User: My target is a bacterial RCK N-terminal domain-containing protein. Its site spans helices, strands and loops, mixing acidic and hydrophobic residues.

Target: MNWILLIGDEKFNLDVIKAIKHPDSIRCYDVNEIKNRYCVDFGTDHIFYDYDETGSILMDYERKDLKKIPFKNPHIIIMTYTSEERLRNILQHSIFPKGIYVDNDFGLIIPMEEYVRLGMPTR

Starting nanobody: QVQLQESGGGLVQAGGSLRLSCAASGNIGRRSSMGWYRQAPGKEREFVAGIGRQGVAIYADSVKGRFTISRDNAKNTVYLQMNSLKPEDTAVYYCAVFRFMLFGRLDGVEYWGQGTQVTVSS

Co-folded model of the target and the binder:
């Protein structure tokens, strides 16, 4: 499985994610035995959203990457996907909050709108 | 493929110390975490400690203050210094490589070591 990081301000959490419509989803649910994991199931594939409640991911960022993040108290959600096509379809057609940043975990940390415009590179 | 090789286990008296090492061969990824889990006889495998590439460390409550995790990124090696050992620490200790944010979850572990036995006698 592959992932990108979604980075928002202090109000960014799973409740924000749950408000987003996911085209072609057949069910969405909190994963009962895994705190802070929300699943969007499409039948043949799925997306996990994992909220980093402790903030530990950001503490492990290099200084050069921290400078690219404009929020005073950033919150991170890991978006884990099994299909690149699904990832791109969701990012293109779902309405995420304005001002969210994406870290593609390959050197790109930019606003979501720019990430979509660039073709959502995962490598 | 990534292979994990643990070393440093053994028999020690209560109150004593051991240092575990685990070297990873191969590419473990840019933001991969390394850490330790343990399994005592008749119990489920449980998280002990984990550390990210920049040195952010997380410990299970049962070992906090007694165990120290560290990492050498140049050698892809993680260490667990275990001080003030108790009989309750007796277990097989497993090295793990896992996704950064999934500390403490078994479903986030990408690679397991073979395990090394730690036995603490009273």
């Amino acid at each position: 499985m592959n992932w990108i990081l979604l980075i928002g301000d202090e109000k960014f959490n799973l409740d924000v994610i749950k408000a987003i419509k996911h085209p072609d989803s057949i069910r969405c649910y909190d994963v009962n035995e895994i705190k802070n994991r929300y699943c969007v199931d499409f039948g043949t594939d799925h997306i996990f959203y994992d909220y980093d409640e402790t903030g530990s991911i950001l503490m492990d960022y290099e200084r050069k990457d921290l400078k690219k993040i404009p929020f005073k108290n950033p919150h991170i959600i890991i978006m884990t996907y099994t299909s690149e096509e699904r990832l791109r379809n969701i990012l293109q057609h779902s309405i995420f909050p304005k001002g969210i940043y994406v870290d593609n975990d390959f050197g790109l940390i930019i606003p979501m709108e720019e990430y979509v415009r660039l073709g959502m590179p995962t490598r | 493929q990534v292979q994990l090789q643990e070393s440093g286990g053994g028999l020690v008296q209560a109150g004593g110390s051991l240092r575990l090492s685990c070297a990873a061969s191969g590419n473990i990824g840019r933001r991969s975490s390394m850490g330790w889990y343990r399994q005592a006889p008749g119990k489920e495998r449980e998280f002990v400690a984990g550390i990210g590439r920049q040195g952010v460390a997380i410990y299970a409550d049962s070992v906090k203050g007694r165990f120290t995790i560290s990492r050498d990124n140049a050698k892809n090696t993680v260490y667990l210094q275990m001080n003030s050992l108790k009989p309750e620490d007796t277990a097989v200790y497993y090295c793990a490589v896992f996704r950064f944010m999934l500390f403490g979850r078994l479903d986030g572990v990408e690679y397991w070591g073979q395990g090394t036995q730690v036995t603490v006698s009273s």

Reply: Every structure and effect here is computed from a predicted interface, not measured. Numbering runs sequentially along each chain, not by an antibody scheme. All swaps are in the binder, each step building on the current lead.

User: CDR1's Arg31 salt-bridges target Asp65, Asp103 and Asp105, CDR2's Gly55 grazes target Asp60, and CDR3's Phe100 rests against target Ser56 and Ile57. How does Arg31Asp + Gly55His + Phe100Met affect the bound state?

Reply: It is predicted to be destabilised, with no reliable pose. An aspartate among the target's acids may be repelled.

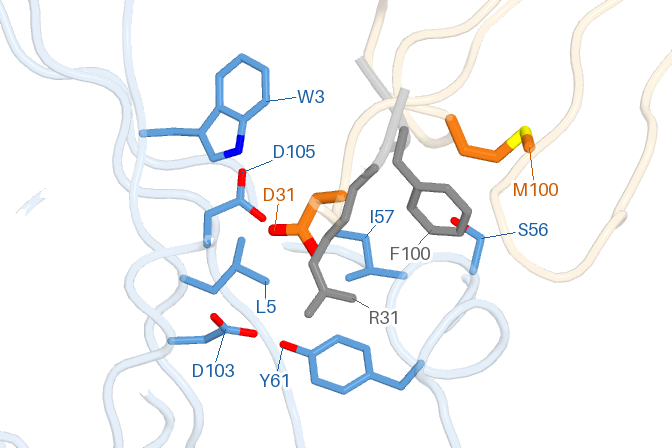
Arg31Asp + Phe100Met near target Ile57 and Asp105, with old side chains gray, new ones orange and target residues blue. The close-ups each come from a single predicted structure, whose polar contacts are dashed; some don't hold up in repeat predictions, and the text doesn't count them.

User: Arg30 pairs with target Asp65, Arg53's backbone bonds to target Asp60, and Leu102 brushes target Arg37 and Asp50. Rate Arg30Ala + Arg53Lys + Leu102Phe for affinity.

Reply: Null, as modelled. Ala30 gains backbone hydrogen bonds to target Asp105 and Phe102 meets target Asp50, perhaps offsetting lost salt bridges.

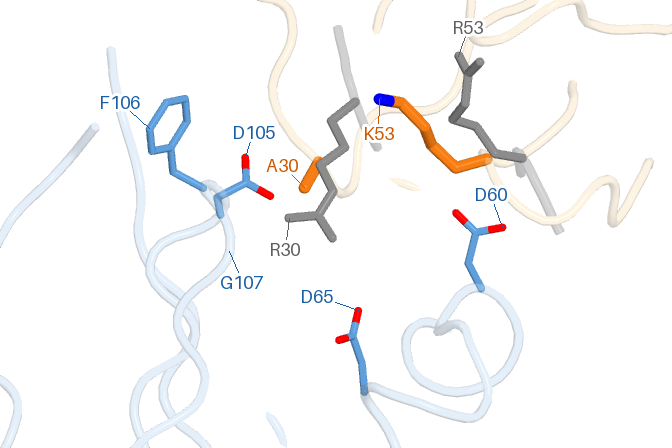
Arg30Ala + Arg53Lys near target Asp60, Asp65 and Asp105.

User: Ile58 skims target Ser56, which Phe100 also contacts. Is Ile58Val + Phe100Trp positive, negative or null for affinity?

Reply: Negative in prediction, without a dependable pose. Tryptophan may be too bulky here.

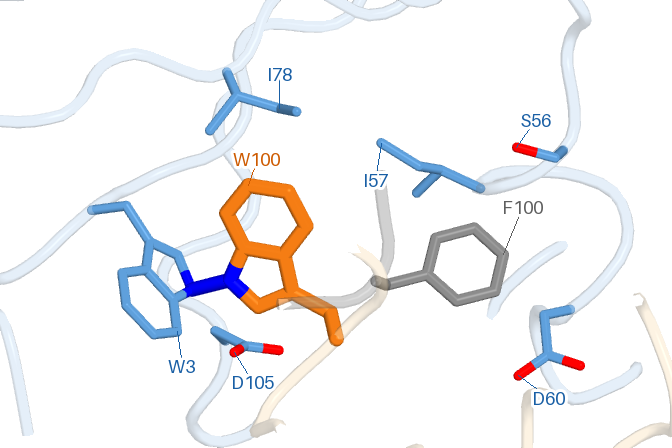
Phe100Trp near target Trp3, Ser56 and Ile57.

User: Gly52 just reaches target Asp60, and Phe100 lies on target Ile57. What is the net effect of Gly52His + Phe100Asn?

Reply: A predicted loss in binding, with placement uncertain. Crowding or lost hydrophobic contact could be responsible.

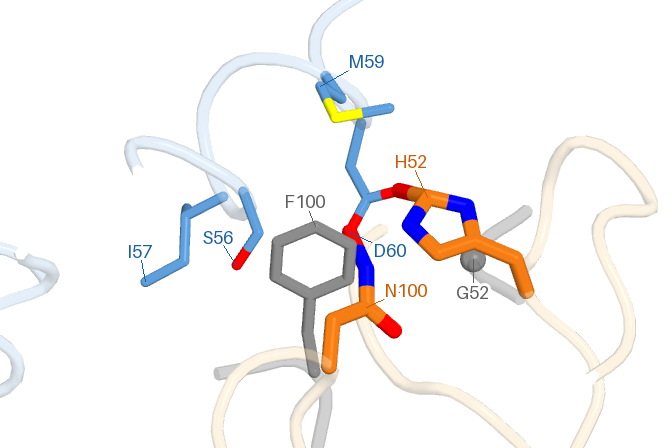
Gly52His + Phe100Asn near target Ile57 and Asp60.

User: With Arg31 engaging three target aspartates and Gly55 near target Asp60, how does Arg31Lys + Gly55Ser affect the bound state?

Reply: The modelled complex is destabilised and has no clear pose. Lysine may not replace arginine's branched hydrogen-bonding group, or position 55 may need glycine's flexibility.

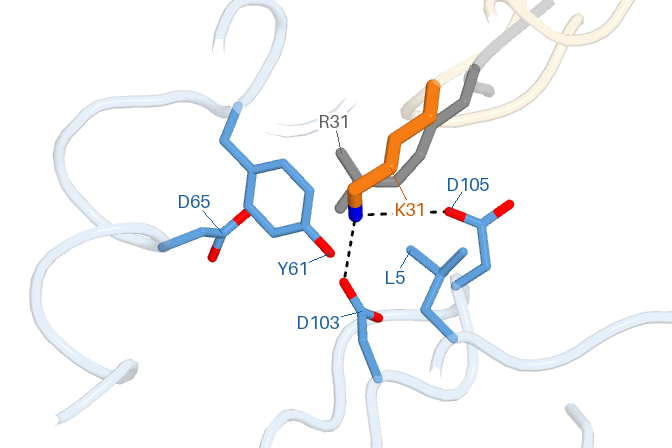
Arg31Lys near target Asp65, Asp103 and Asp105.

User: In CDR3, Met101 contacts target Asp50, Ile57 and Ile78, while Arg105 pairs with target Asp50 near target Arg37. Rate Met101Leu + Arg105Asn.

Reply: Strongly positive for predicted affinity, making this the current lead. Leu101 sits against target Ser56, and Asn105 hardly reaches target Arg37. Relieved charge repulsion may help, though neither swap is isolated.

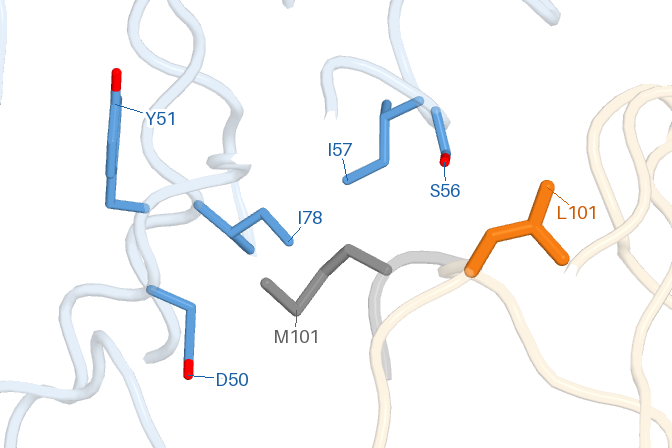
Met101Leu near target Asp50, Ser56 and Ile57.

User: Arg31 keeps its salt bridges, Phe100 now contacts target Trp3, Leu5, Ile57 and Ile78, and Asn105 grazes target Arg37. Is Arg31Leu + Phe100Gln + Asn105Gly positive, negative or null?

Reply: Strongly negative for computed affinity. The pose shifts: Leu31 meets target Leu5 and Tyr61, Gln100 only brushes target Asp60, and Gly105 has no stable partner. Losing both charge pairing and CDR3 packing probably hurts.

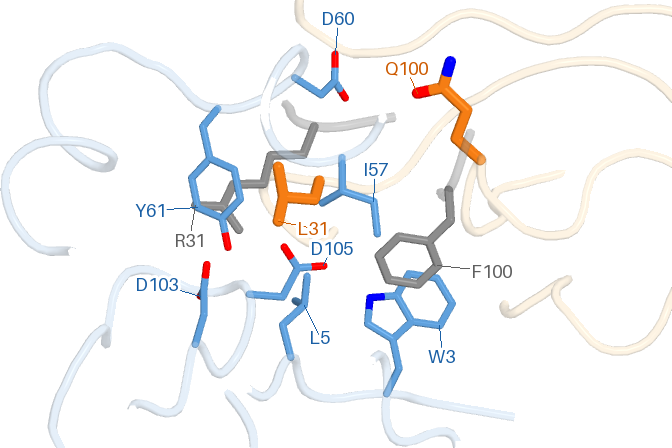
Arg31Leu + Phe100Gln near target Leu5, Asp60 and Tyr61.

User: Arg30 pairs with target Glu62 and Asp65, alongside Arg31's salt bridges. What is the net effect of Arg30His + Arg31Tyr?

Reply: A large expected loss in binding, with no trustworthy pose. Removing both positive charges probably suits this acidic patch poorly.

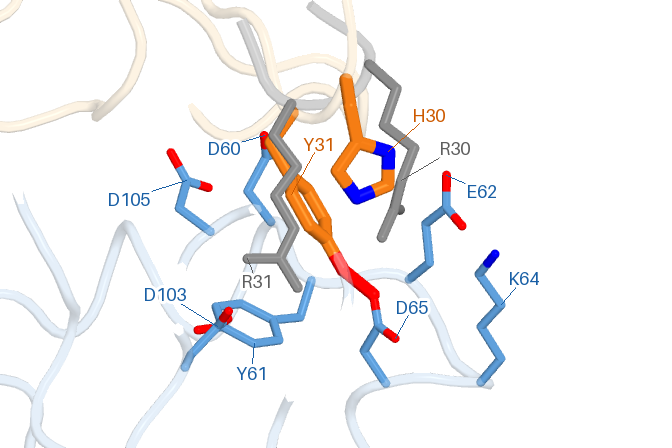
Arg30His + Arg31Tyr near target Glu62, Asp65 and Asp105.

User: Gly29 has no steady partner, Arg99 contacts target Trp3 and Asp105, and Phe100 covers the hydrophobic patch. How does Gly29Gln + Arg99Asn + Phe100Pro affect the bound state?

Reply: It is predicted to be stabilised, and this becomes the current lead. In a shifted pose, Gln29 bonds to target Trp3's backbone, Asn99 retains contact with that tryptophan, and Pro100 rests on target Ile57. Arg30's backbone bonds to target Asp105. Better CDR1 anchoring may outweigh reduced packing at position 100.

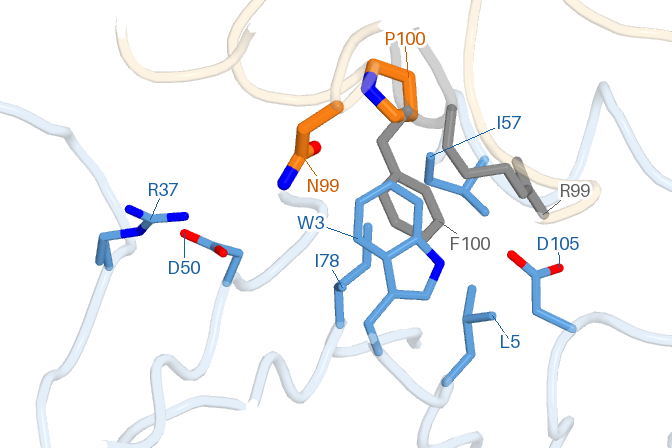
Arg99Asn + Phe100Pro near target Trp3, Ile57 and Asp105.

User: Asn27 skims target Phe106, Arg30 holds target Asp105, and Arg31 salt-bridges target Asp60 and Asp105. Rate Asn27Glu + Arg30Lys + Arg31Tyr.

Reply: Null for predicted affinity, so the current lead stays. Glu27 contacts target Phe106, Lys30 pairs with target Glu62 and Asp65, and Tyr31 hydrogen-bonds to both acidic residues. These may compensate for losing Arg31.

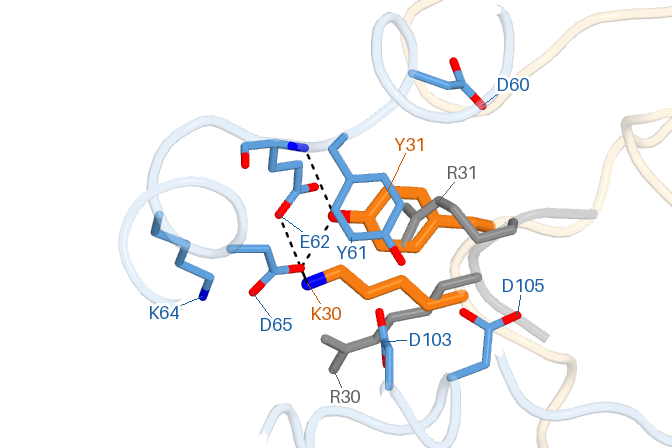
Arg30Lys + Arg31Tyr near target Glu62, Asp65 and Asp105.

User: Ser32 touches target Trp3, Arg53 bonds to target Asp60, and Leu102 contacts target Ile34. Is Ser32Asp + Arg53Lys + Leu102Arg positive, negative or null?

Reply: Strongly negative for modelled affinity. Asp32 and Lys53 keep those contacts. Arg102 pairs with target Asp50 but approaches target Arg37, while Arg31 loses some packing. Repulsion may outweigh the added salt bridge.

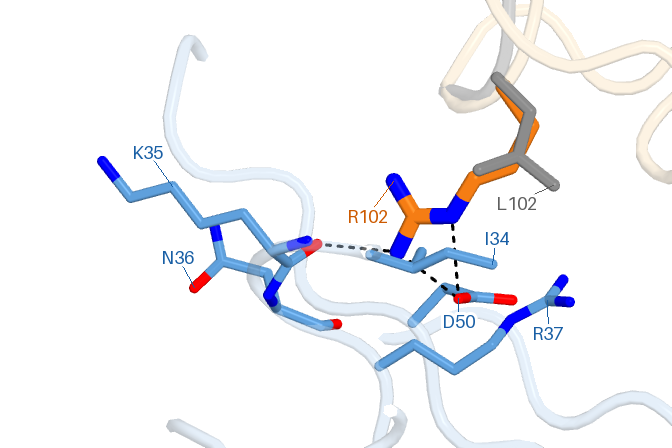
Leu102Arg near target Ile34, Arg37 and Asp50.

User: CDR1's Ile28 grazes target Phe106, and CDR3's Asp107 now lacks a steady contact. What is the net effect of Ile28Phe + Asp107Ala?

Reply: A predicted gain in binding, and this becomes the current lead. The contacts are unchanged and do not explain it. Shedding negative charge near an acidic target might help.

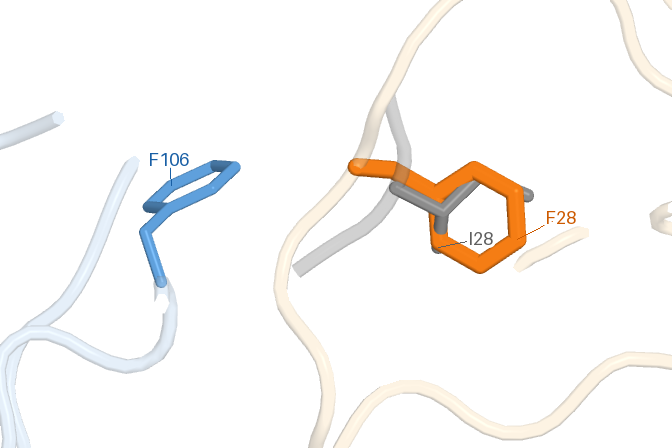
Ile28Phe near target Phe106.

User: Phe28 brushes target Phe106, and Pro100 sits on target Ile57. How does Phe28Leu + Pro100Gln affect the bound state?

Reply: It is greatly destabilised in prediction. Leu28 stays marginal, while Gln100 contacts target Asp60 instead of Ile57, suggesting that the hydrophobic contact matters.

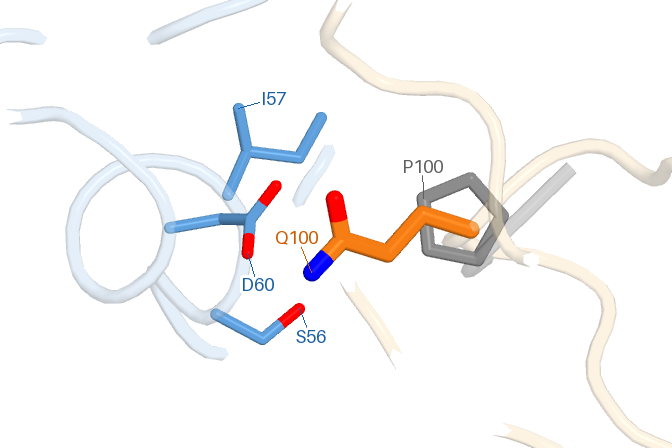
Pro100Gln near target Ile57 and Asp60.

User: Arg53's backbone bonds to target Asp60, and CDR3's Phe98 has no lasting target contact. Rate Arg53Ser + Phe98Ile.

Reply: Strongly negative for expected affinity. Ser53 adds a hydrogen bond to target Asp60 and Ile98 grazes target Trp3, so their contacts offer little explanation. Lost positive charge or altered loop support could matter.

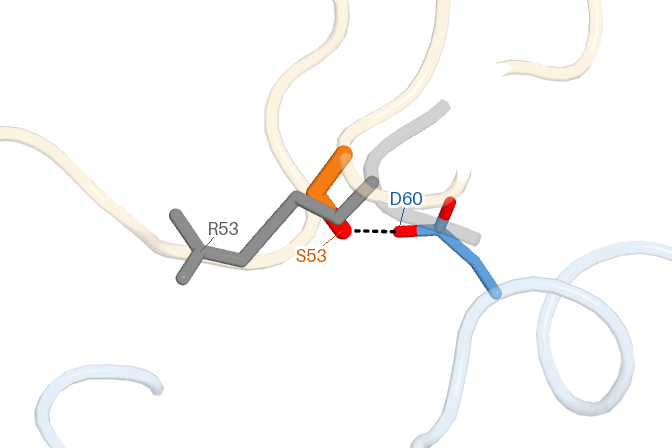
Arg53Ser near target Asp60.

User: Phe28 skims target Phe106, while CDR2's Gln54 lies against target Asp60, Tyr61 and Glu62. Is Phe28Ile + Gln54Gly positive, negative or null?

Reply: Null for computed affinity, leaving the current lead in place. Gly54 keeps the backbone bond to target Asp60, and Arg53 gains a possibly compensating salt bridge to target Glu62. This step also hints that Phe28 is dispensable.

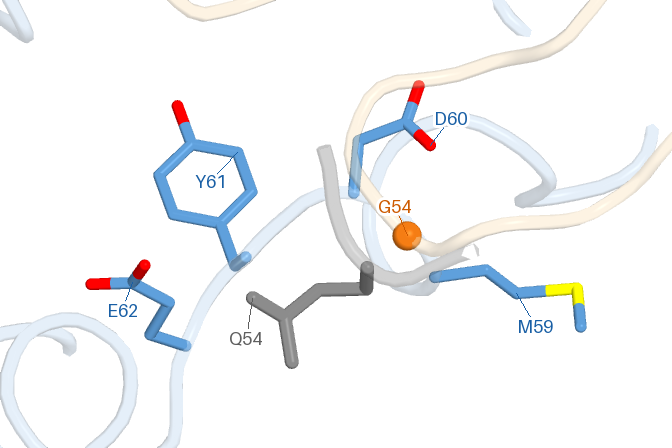
Gln54Gly near target Asp60, Tyr61 and Glu62.

User: Gln29 contacts target Asn2, Trp3, Asp105 and Phe106, and Gln54 spans target Asp60 to Glu62. What is the net effect of Gln29Leu + Gln54Leu?

Reply: A large predicted loss in binding. Leu29 keeps only target Asn2 and Trp3, without the hydrogen bond, and Leu54 only target Asp60. Arg30 and Arg31 also lose contacts, suggesting loosened CDR1 anchoring.

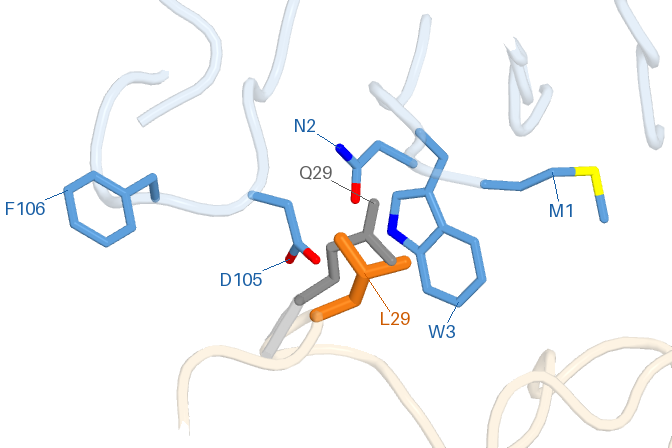
Gln29Leu near target Asn2, Trp3 and Phe106.

User: Arg31 salt-bridges target Asp60, Asp103 and Asp105, and Leu102 touches target Ile34. How does Arg31Tyr + Leu102Thr affect the bound state?

Reply: The modelled complex is greatly destabilised. Thr102 keeps its contact, and Tyr31 hydrogen-bonds to target Asp65 but cannot form salt bridges. Tyrosine's earlier tolerance may depend on the accompanying swaps.

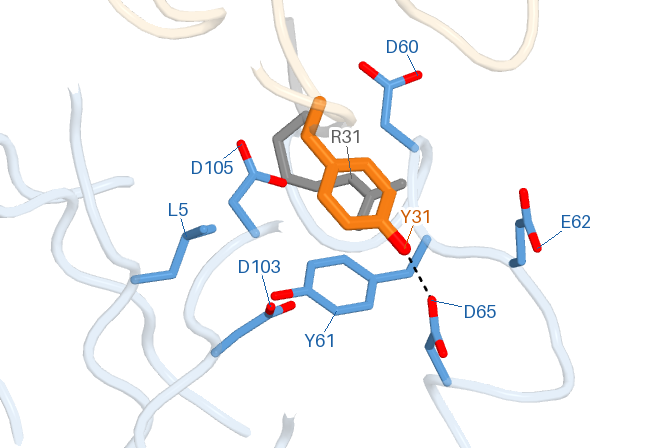
Arg31Tyr near target Asp60, Asp65 and Asp105.

User: Leu101 now contacts target Asp50, Asp52, Ile57 and Ile78, with Leu102 on target Ile34. Rate Leu101Ser + Leu102Phe.

Reply: Negative for predicted affinity. Ser101's backbone bonds to target Arg37, and Phe102 reaches target Met1, Arg37, Phe48 and Thr80. These gains probably fail to replace packing against the target's isoleucines.

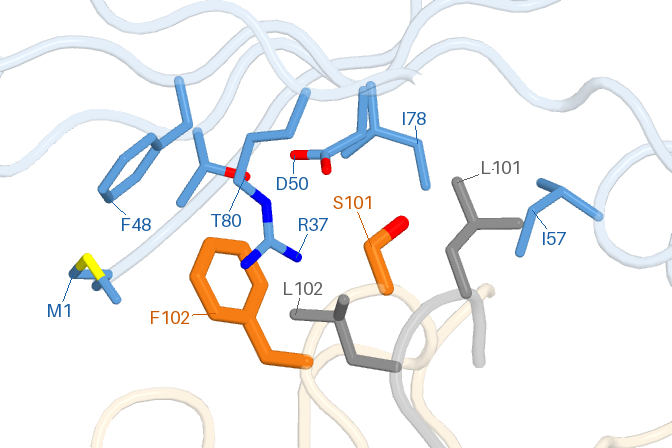
Leu101Ser + Leu102Phe near target Arg37, Phe48 and Ile57.

User: Which design is best overall?

Reply: The current lead, carrying Ile28Phe + Gly29Gln + Arg99Asn + Phe100Pro + Met101Leu + Arg105Asn + Asp107Ala. It is predicted to bind far better than the start, with a confidently modelled interface.

Sequence: QVQLQESGGGLVQAGGSLRLSCAASGNFQRRSSMGWYRQAPGKEREFVAGIGRQGVAIYADSVKGRFTISRDNAKNTVYLQMNSLKPEDTAVYYCAVFNPLLFGNLAGVEYWGQGTQVTVSS

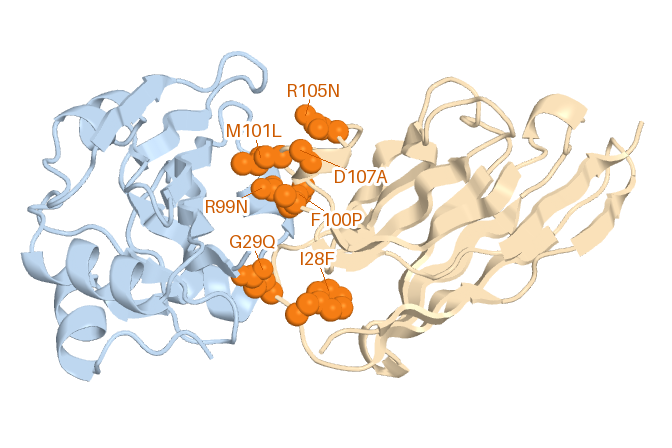
The final complex, with the target pale blue, the binder pale orange and changed side chains as orange spheres.

User: What does this target want from a binder?

Reply: The predictions favor a polar, positive CDR1: Gln29 bonding to target Trp3's backbone, position 30's backbone holding target Asp105, and Arg31 among target Asp60, Asp103 and Asp105. In CDR2, they favor backbone bonds from positions 53 and 54 to target Asp60, possibly with positive charge at 53. In CDR3, they favor nonpolar Pro100, Leu101 and Leu102 against target Ile57, Ile78 and Ile34.

They argue against replacing Arg31 without compensation, placing polar side chains at 100 or 101, and putting arginine near target Arg37. Because every step combines swaps, these individual preferences remain inferences.